User: The target is a Cgi-121 family member from Anaeramoeba flamelloides.

Target sequence: MTHEICDWNETKNESSKITIKFFSKINNAENIFSLVKKGEIEKCFINPETIISEEHLLMATIRARRNQKNNSMKTRTIESEILWCLSPYKGVGMAFKHFGLQENFTEAIVLSFEEQPDFSVIQGEELAFNDSILQKHSNVDKIKDIYQISEDEIQLTSLKESVIMKMSVNNLRL

Starting nanobody: QVQLQESGGGLVQAGGSLRLSCAASGSTEGPLFPGWYRQAPGKQREFVAISIDDIIVYAGSVKGRFTISRDNAKNTVYLQMNSLEPEDTAVYYCNVAGNSKAYWGQGTQVTVSA

Modelled complex:
Amino acid sequence: MTHEICDWNETKNESSKITIKFFSKINNAENIFSLVKKGEIEKCFINPETIISEEHLLMATIRARRNQKNNSMKTRTIESEILWCLSPYKGVGMAFKHFGLQENFTEAIVLSFEEQPDFSVIQGEELAFNDSILQKHSNVDKIKDIYQISEDEIQLTSLKESVIMKMSVNNLRL
Amino acid sequence: QVQLQESGGGLVQAGGSLRLSCAASGSTEGPLFPGWYRQAPGKQREFVAISIDDIIVYAGSVKGRFTISRDNAKNTVYLQMNSLEPEDTAVYYCNVAGNSKAYWGQGTQVTVSA
């Protein structure tokens, strides 16, 4: 899945690409972990259990890019900043714990800003990245707990809308 | 409280263009970030363009054909739709998101004939 990210005040020629892939049955998690810790992969790895929709991830990605543009990132890289922007927690450690790579993971959402990203290091089975597939792999109870979403809120709004409203204190969309 | 009013929808042949407008009135306790969504019959609402501050993401299905813009003096947001296809047939909604609440327009129908 590829989207374009740009600025209101920039020409279309100054836009960049977002590539998002979803992998299951990953069998080389230890190798991926090592490369991420060494900073040798320019990709964001996201825990699929915590993502309810494409818009959920894209809103966090937009915020991370805004923070980068304004030199206000909390973390060192745009990839880690996406995890920070997903998080309702005040600390970066909790953001990485819940939204980043899990111990012995077999599934991951992988996001890249690279012009020609290479995903061959990930040894797994590619799934479609869309809301239908995401919802089959998300953990709704975990999402409700992380974002502190009550059953009353879900009856008034969708879970997706509630999650987007709760992601950050800094002007969430909705 | 914000009130949104869309306009500019209608019937158009494939390959044509339309410009949708979304006029905002009222006030809130903070900045508002506009977006455009659409809903085809029998389908869930999907995003067309979403924004925070100066950063925009377009859905892959509309990139290069649709452009969001704004006129802050008029409190109006636009969606320029070029090279329209029958698959673009939907009710189009503008939306603005604040700190704790989203505001939606009532929608404008866009119909693209083959």

Advisor: Every structure and binding outcome here is a computed prediction, not a measurement.

User: Numbering each chain sequentially, binder V57 in CDR2 rests against target H3, I5, L58 and I62. What does V57→I do?

Advisor: It is predicted to be very helpful and is carried forward. I57 keeps target I5 and I62 and reaches I18 in place of H3 and L58. Its extra carbon probably fills this hydrophobic patch better.

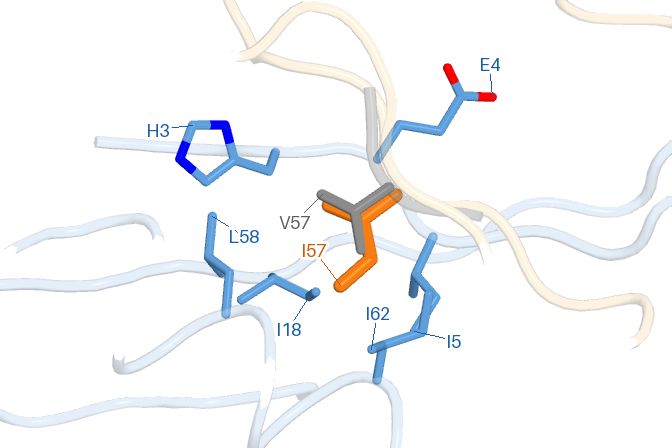
V57→I near target I5, I18 and I62, with the old side chain gray, the new one orange and target residues blue. Throughout, dashed lines are the polar contacts of just the one model drawn; the text counts only contacts that most of the models share.

User: What about S51→R with S100→R? Binder S51 touches target W8, while S100 grazes target M165.

Advisor: The pair is predicted to be harmful and is dropped. The arginines keep those contacts, but binder P34 and I68 lose target W8. R51 may crowd that ring, though neither replacement is tested alone.

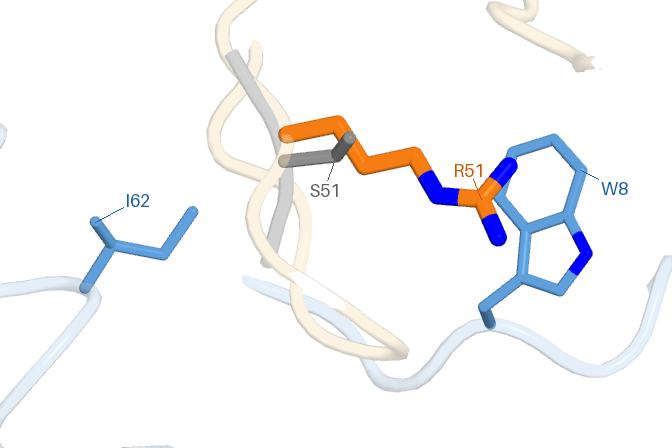
S51→R beside target W8 and I62.

User: Binder D54 packs against target W8, hydrogen-bonds to its backbone, and forms a salt bridge with K69 while near the like-charged D7. How does D54→G fare?

Advisor: The prediction is harmful, so D54 stays. Glycine retains only the backbone bond. In this setting, losing the salt bridge and packing may outweigh any relief from charge repulsion.

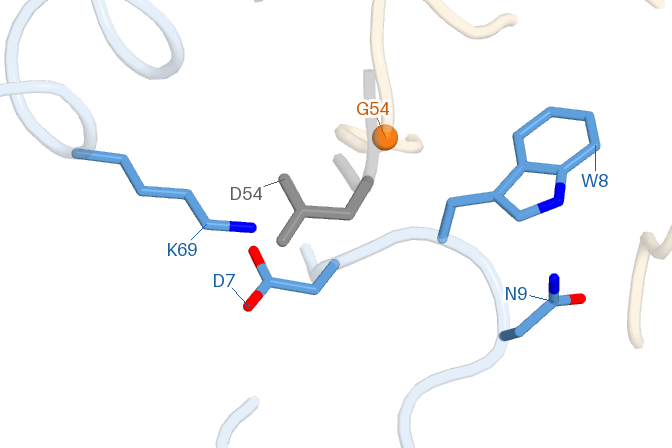
D54→G with target D7, W8 and K69.

User: And F33→Y in CDR1, where the binder's phenylalanine has no consistent partner?

Advisor: This replacement is predicted to be harmless, without a gain, and is not kept. Y33 only brushes target R66 and L172, so its hydroxyl seems to add little.

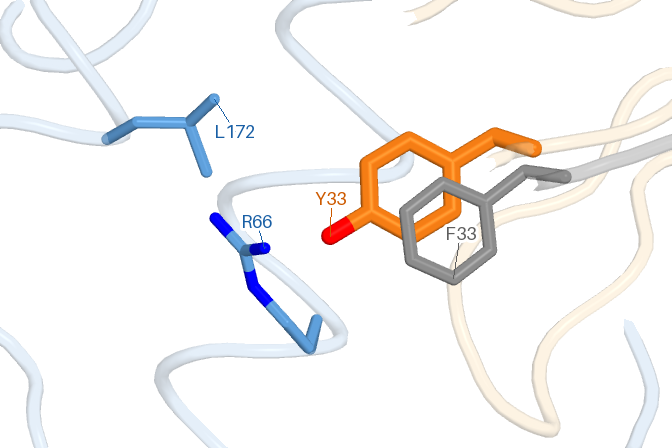
F33→Y near target R66 and L172.

User: Suppose Y58→F comes with S100→G. Binder Y58 lies against target E4 and C6 and bonds to E4's backbone; S100 skims target M165.

Advisor: Together they are predicted to be helpful, and both join the best design so far. F58 keeps the backbone bond and target C6, while G100 lightly touches target M165 and V169. Binder D53 gains a hydrogen bond to target W8, and binder D54 loses its salt bridge. These mixed shifts do not clearly explain the gain.

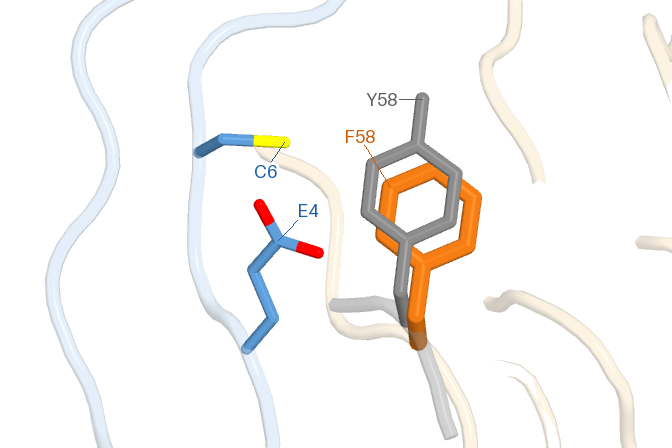
Y58→F alongside target E4 and C6.

User: Another mutant combines D54→G, I56→A and A102→R. Binder D54 bonds to target W8's backbone near D7, I56 bonds to target C6's backbone and touches C6 and W8, and A102 in CDR3 has no stable contact.

Advisor: This combination is predicted to be helpful, and all three are kept. Both backbone bonds survive, and R102 forms salt bridges with target E55 and E161 while leaning on I164. That charge pairing plausibly contributes, though it is not isolated. Glycine may also cost less now, because D54's salt bridge is already gone.

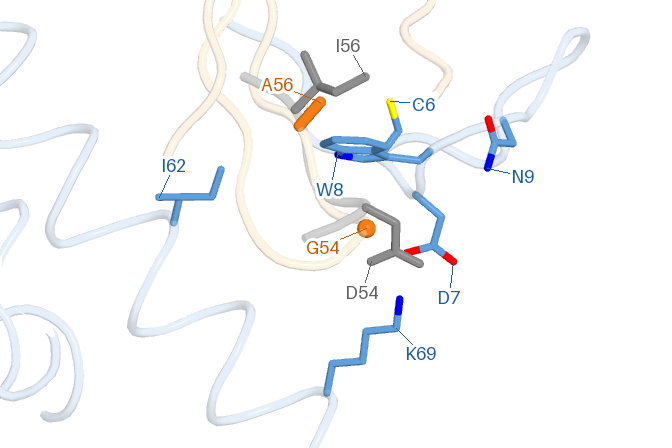
I56→A and D54→G beside target C6, D7, W8 and K69.

User: Binder P34 sits against target W8. What happens with P34→K?

Advisor: It is predicted to be harmless, with no advantage, so proline remains. K34 finds no lasting partner, suggesting that this particular contact with W8 is dispensable.

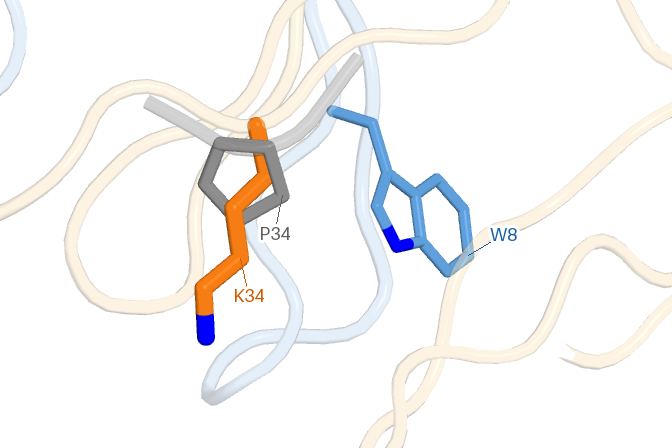
P34→K next to target W8.

User: How about I57→K with N99→L? Binder I57 nestles among target H3, I5, I18, L58, T61 and I62, and N99 shares a backbone hydrogen bond with target S168.

Advisor: These are predicted to be very harmful and are discarded. The mutant cannot be placed reliably on the target, so its contacts are unknown. Burying lysine's charge in a hydrophobic pocket is a likely cause, but L99 could contribute.

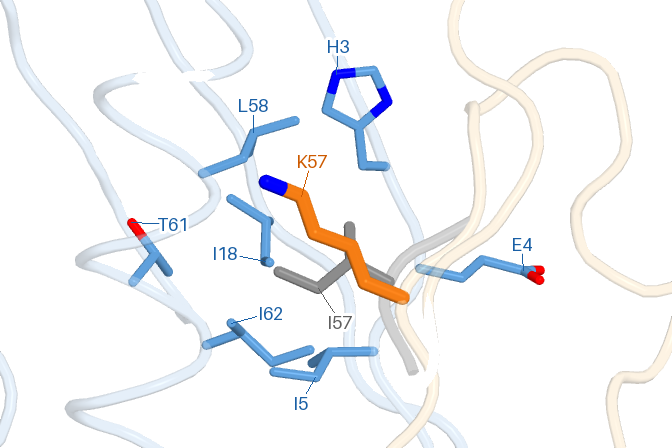
I57→K overlaid on the earlier design's pose, among target I5, I18, L58 and I62.

User: Binder F33 now touches target M59, I62, R63 and S168, and binder I52 touches target I62 and R66. What do F33→W and I52→Y do?

Advisor: They are predicted to be helpful, making this mutant the best design so far. W33 keeps the same partners, Y52 meets target I62 and R63, and binder I50 gains target E55 and I62. The larger rings may cover this helix more fully, although their separate shares are unknown.

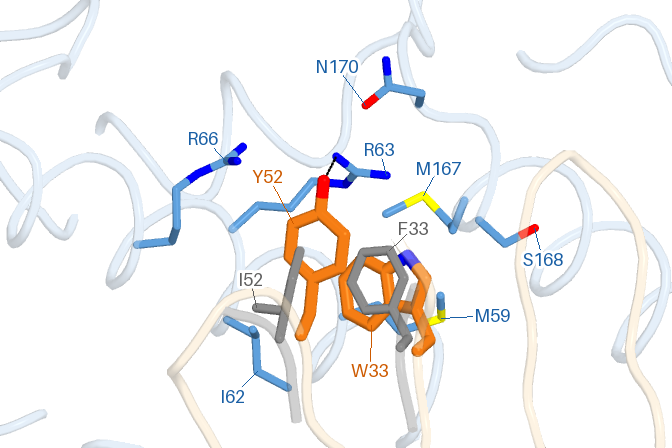
F33→W and I52→Y with target M59, I62, R63, R66 and S168.

User: What of I50→Q with I55→Y? Binder I50 contacts target E55, L58 and I62; binder I55 lies among target I5, I62, R65 and R66.

Advisor: A strongly harmful effect is predicted, so both isoleucines stay. Q50 hydrogen-bonds to target E55 and keeps I62 but loses L58. Y55 leaves target I5, I62 and R65, bonding to N9 and touching R66 and K69. The new polar bonds apparently cannot repay the lost hydrophobic packing.

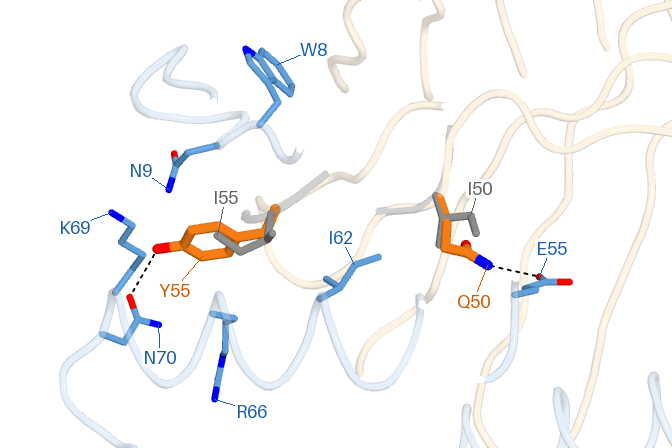
I55→Y and I50→Q with target N9, E55, I62, R66 and K69.

User: Binder A56 and G100 hydrogen-bond through their backbones to target C6 and S168, respectively. What follows from A56→F plus G100→T?

Advisor: The pair is predicted to be very harmful and is set aside. F56 keeps its bond and reaches target W8, but T100 loses its bond and merely grazes target M165. Binder W33 also loses target M59 and I62. Added bulk at either site may shift the loops.

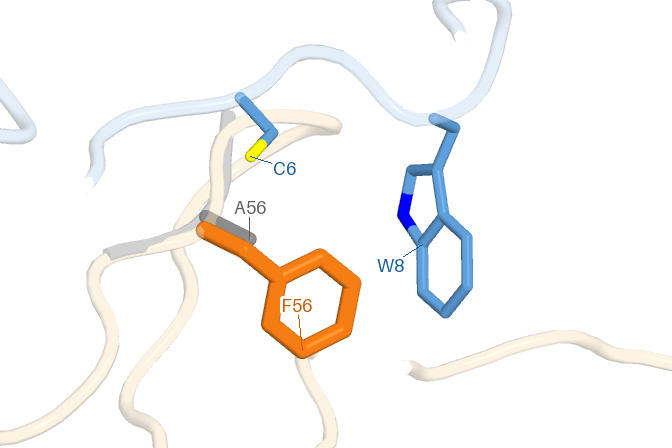
A56→F near target C6 and W8.

User: And G54→P, where the binder's glycine makes just a backbone bond to target W8?

Advisor: Proline is predicted to be harmless but no better, so glycine is retained. P54 preserves the bond and touches target D7 and R66. Packing lost elsewhere, including binder Y52 against target I62, may offset that.

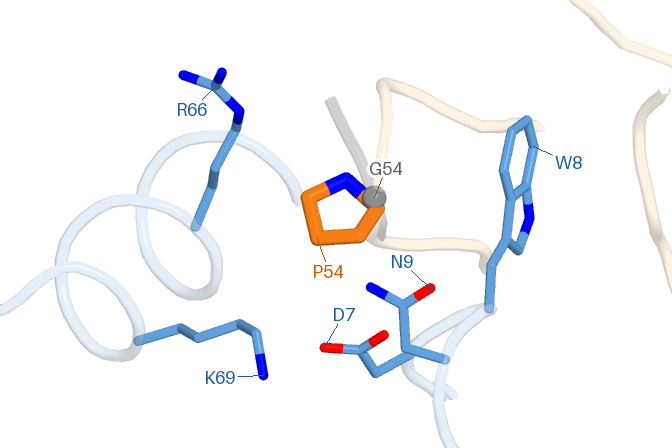
G54→P among target D7, W8 and R66.

User: Consider G54→K, I57→W and N99→M. Binder G54 and N99 bond to the backbones of target W8 and S168, and I57 occupies the pocket around target I5, I18 and I62.

Advisor: This trio is predicted to be highly harmful, and none is adopted. K54 and M99 lose those bonds and make only glancing contacts. W57 reaches target I20 but loses H3 and I5. Tryptophan may be too large to let the neighboring backbones pair, though the other replacements could also be responsible.

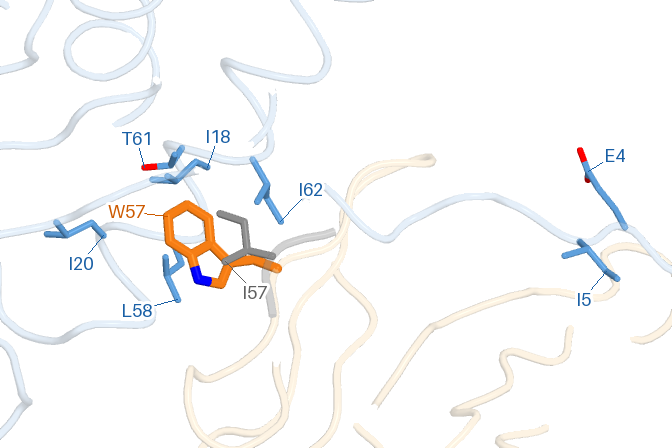
I57→W with target I5, I18, I20, L58 and I62.

User: Binder I55 touches target I5, I62, R65 and R66. Does I55→V matter?

Advisor: It is predicted to be harmless, leaving the best design so far unchanged. Valine holds the same partners, so a slightly smaller branched side chain seems sufficient.

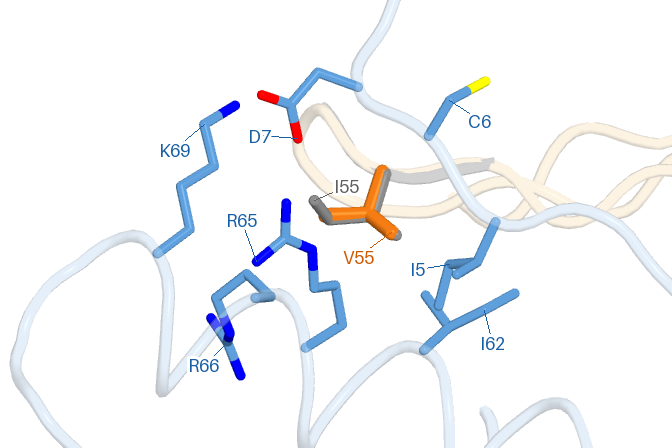
I55→V amid target I5, I62, R65 and R66.

User: What about Y52→M with R102→L? Binder Y52 rests on target I62 and R63, and R102 pairs with target E55 and E161.

Advisor: The prediction is very harmful, and neither is kept. M52 retains its partners and adds target R66, while L102 touches target E161 and M165 without salt bridges. Losing the positive charge is a plausible cause, though binder W33 also slips off target I62.

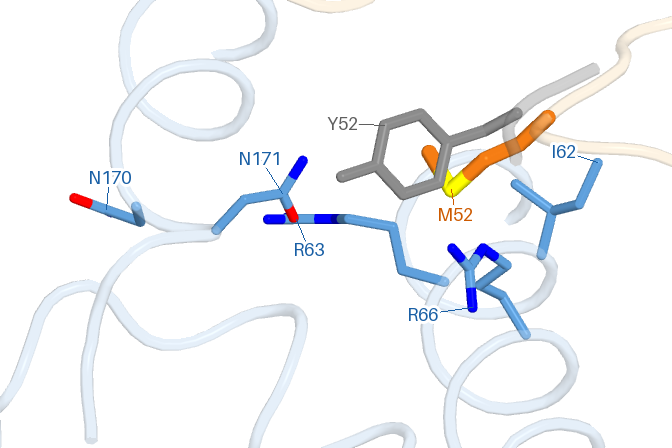
Y52→M beside target I62, R63 and R66.

User: And A56→V with R102→F? Binder A56 bonds to target C6's backbone, and R102 has those same salt bridges.

Advisor: These are predicted to be very harmful too, and are dropped. V56 keeps its bond and packs against target C6. F102 lies on target E161, I164 and M165, but the salt bridges vanish, as do the bonds from binder N99 and G100 to target S168. Both mutants that remove R102 suggest hydrophobic contact cannot replace its charge, although each carries another replacement.

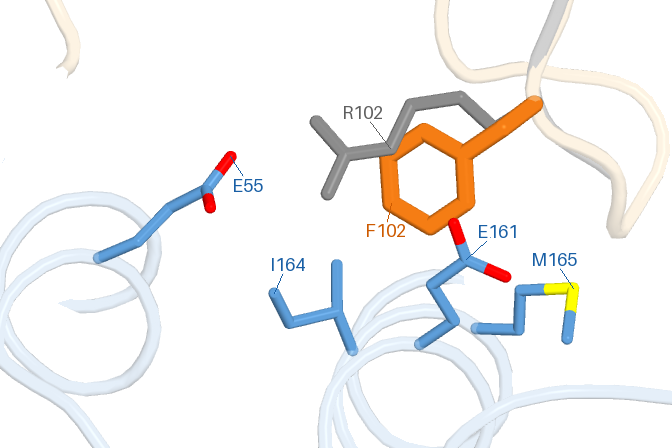
R102→F with target E55, E161, I164 and M165.

User: Binder P31 touches target N170, and I55 sits among target I5, I62, R65 and R66. How does P31→E with I55→V turn out?

Advisor: Predicted to be harmless but no improvement, the pair is not carried forward. E31 only skims target N170, and V55 again keeps its partners. The proline's contact appears to matter little.

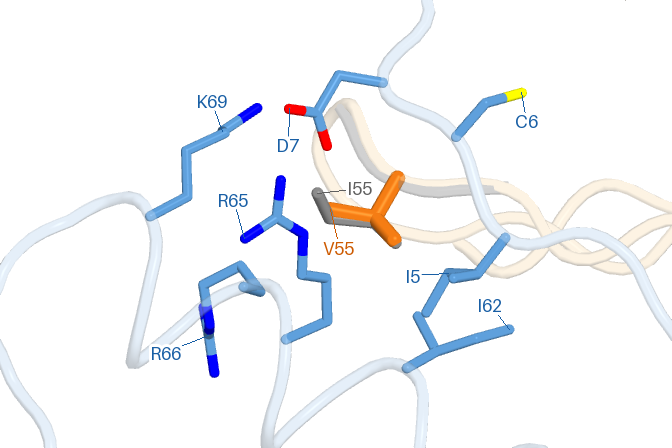
I55→V surrounded by target I5, I62, R65 and R66.

User: Which design is best overall?

Advisor: It carries F33→W, I52→Y, D54→G, I56→A, V57→I, Y58→F, S100→G and A102→R. It is predicted to bind far better than the starting nanobody, with a confidently modeled interface.

Its sequence: QVQLQESGGGLVQAGGSLRLSCAASGSTEGPLWPGWYRQAPGKQREFVAISYDGIAIFAGSVKGRFTISRDNAKNTVYLQMNSLEPEDTAVYYCNVAGNGKRYWGQGTQVTVSA

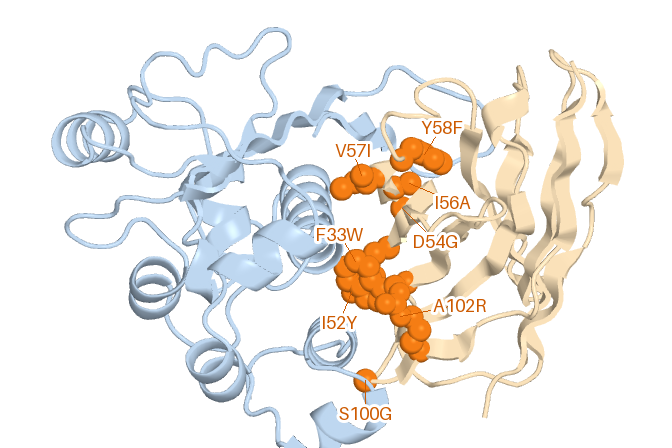
The whole final complex, with the target pale blue, the binder pale orange and side chains that differ from the start as orange spheres.

User: What does this target want from a binder?

Advisor: The predictions favor a CDR2 whose backbone pairs with target W8, C6 and E4 through binder positions 54, 56 and 58, supported by hydrophobic side chains. The clearest preference is isoleucine at 57, facing target I5, I18 and I62. Position 55 accepts isoleucine or valine, and 54 accepts glycine or proline in the final setting.

Less certainly, since the replacements come in groups, the predictions favor isoleucine at 50, large aromatics at 33 and 52 over the target helix around I62, and arginine at 102 between target E55 and E161. They also lean toward small residues at 56 and 100, with CDR3 keeping its backbone bonds to target S168. They argue against charge or great bulk at 57, crowding target W8, trading hydrophobic packing at 50 and 55 for polar bonds, and giving up the positive charge at 102.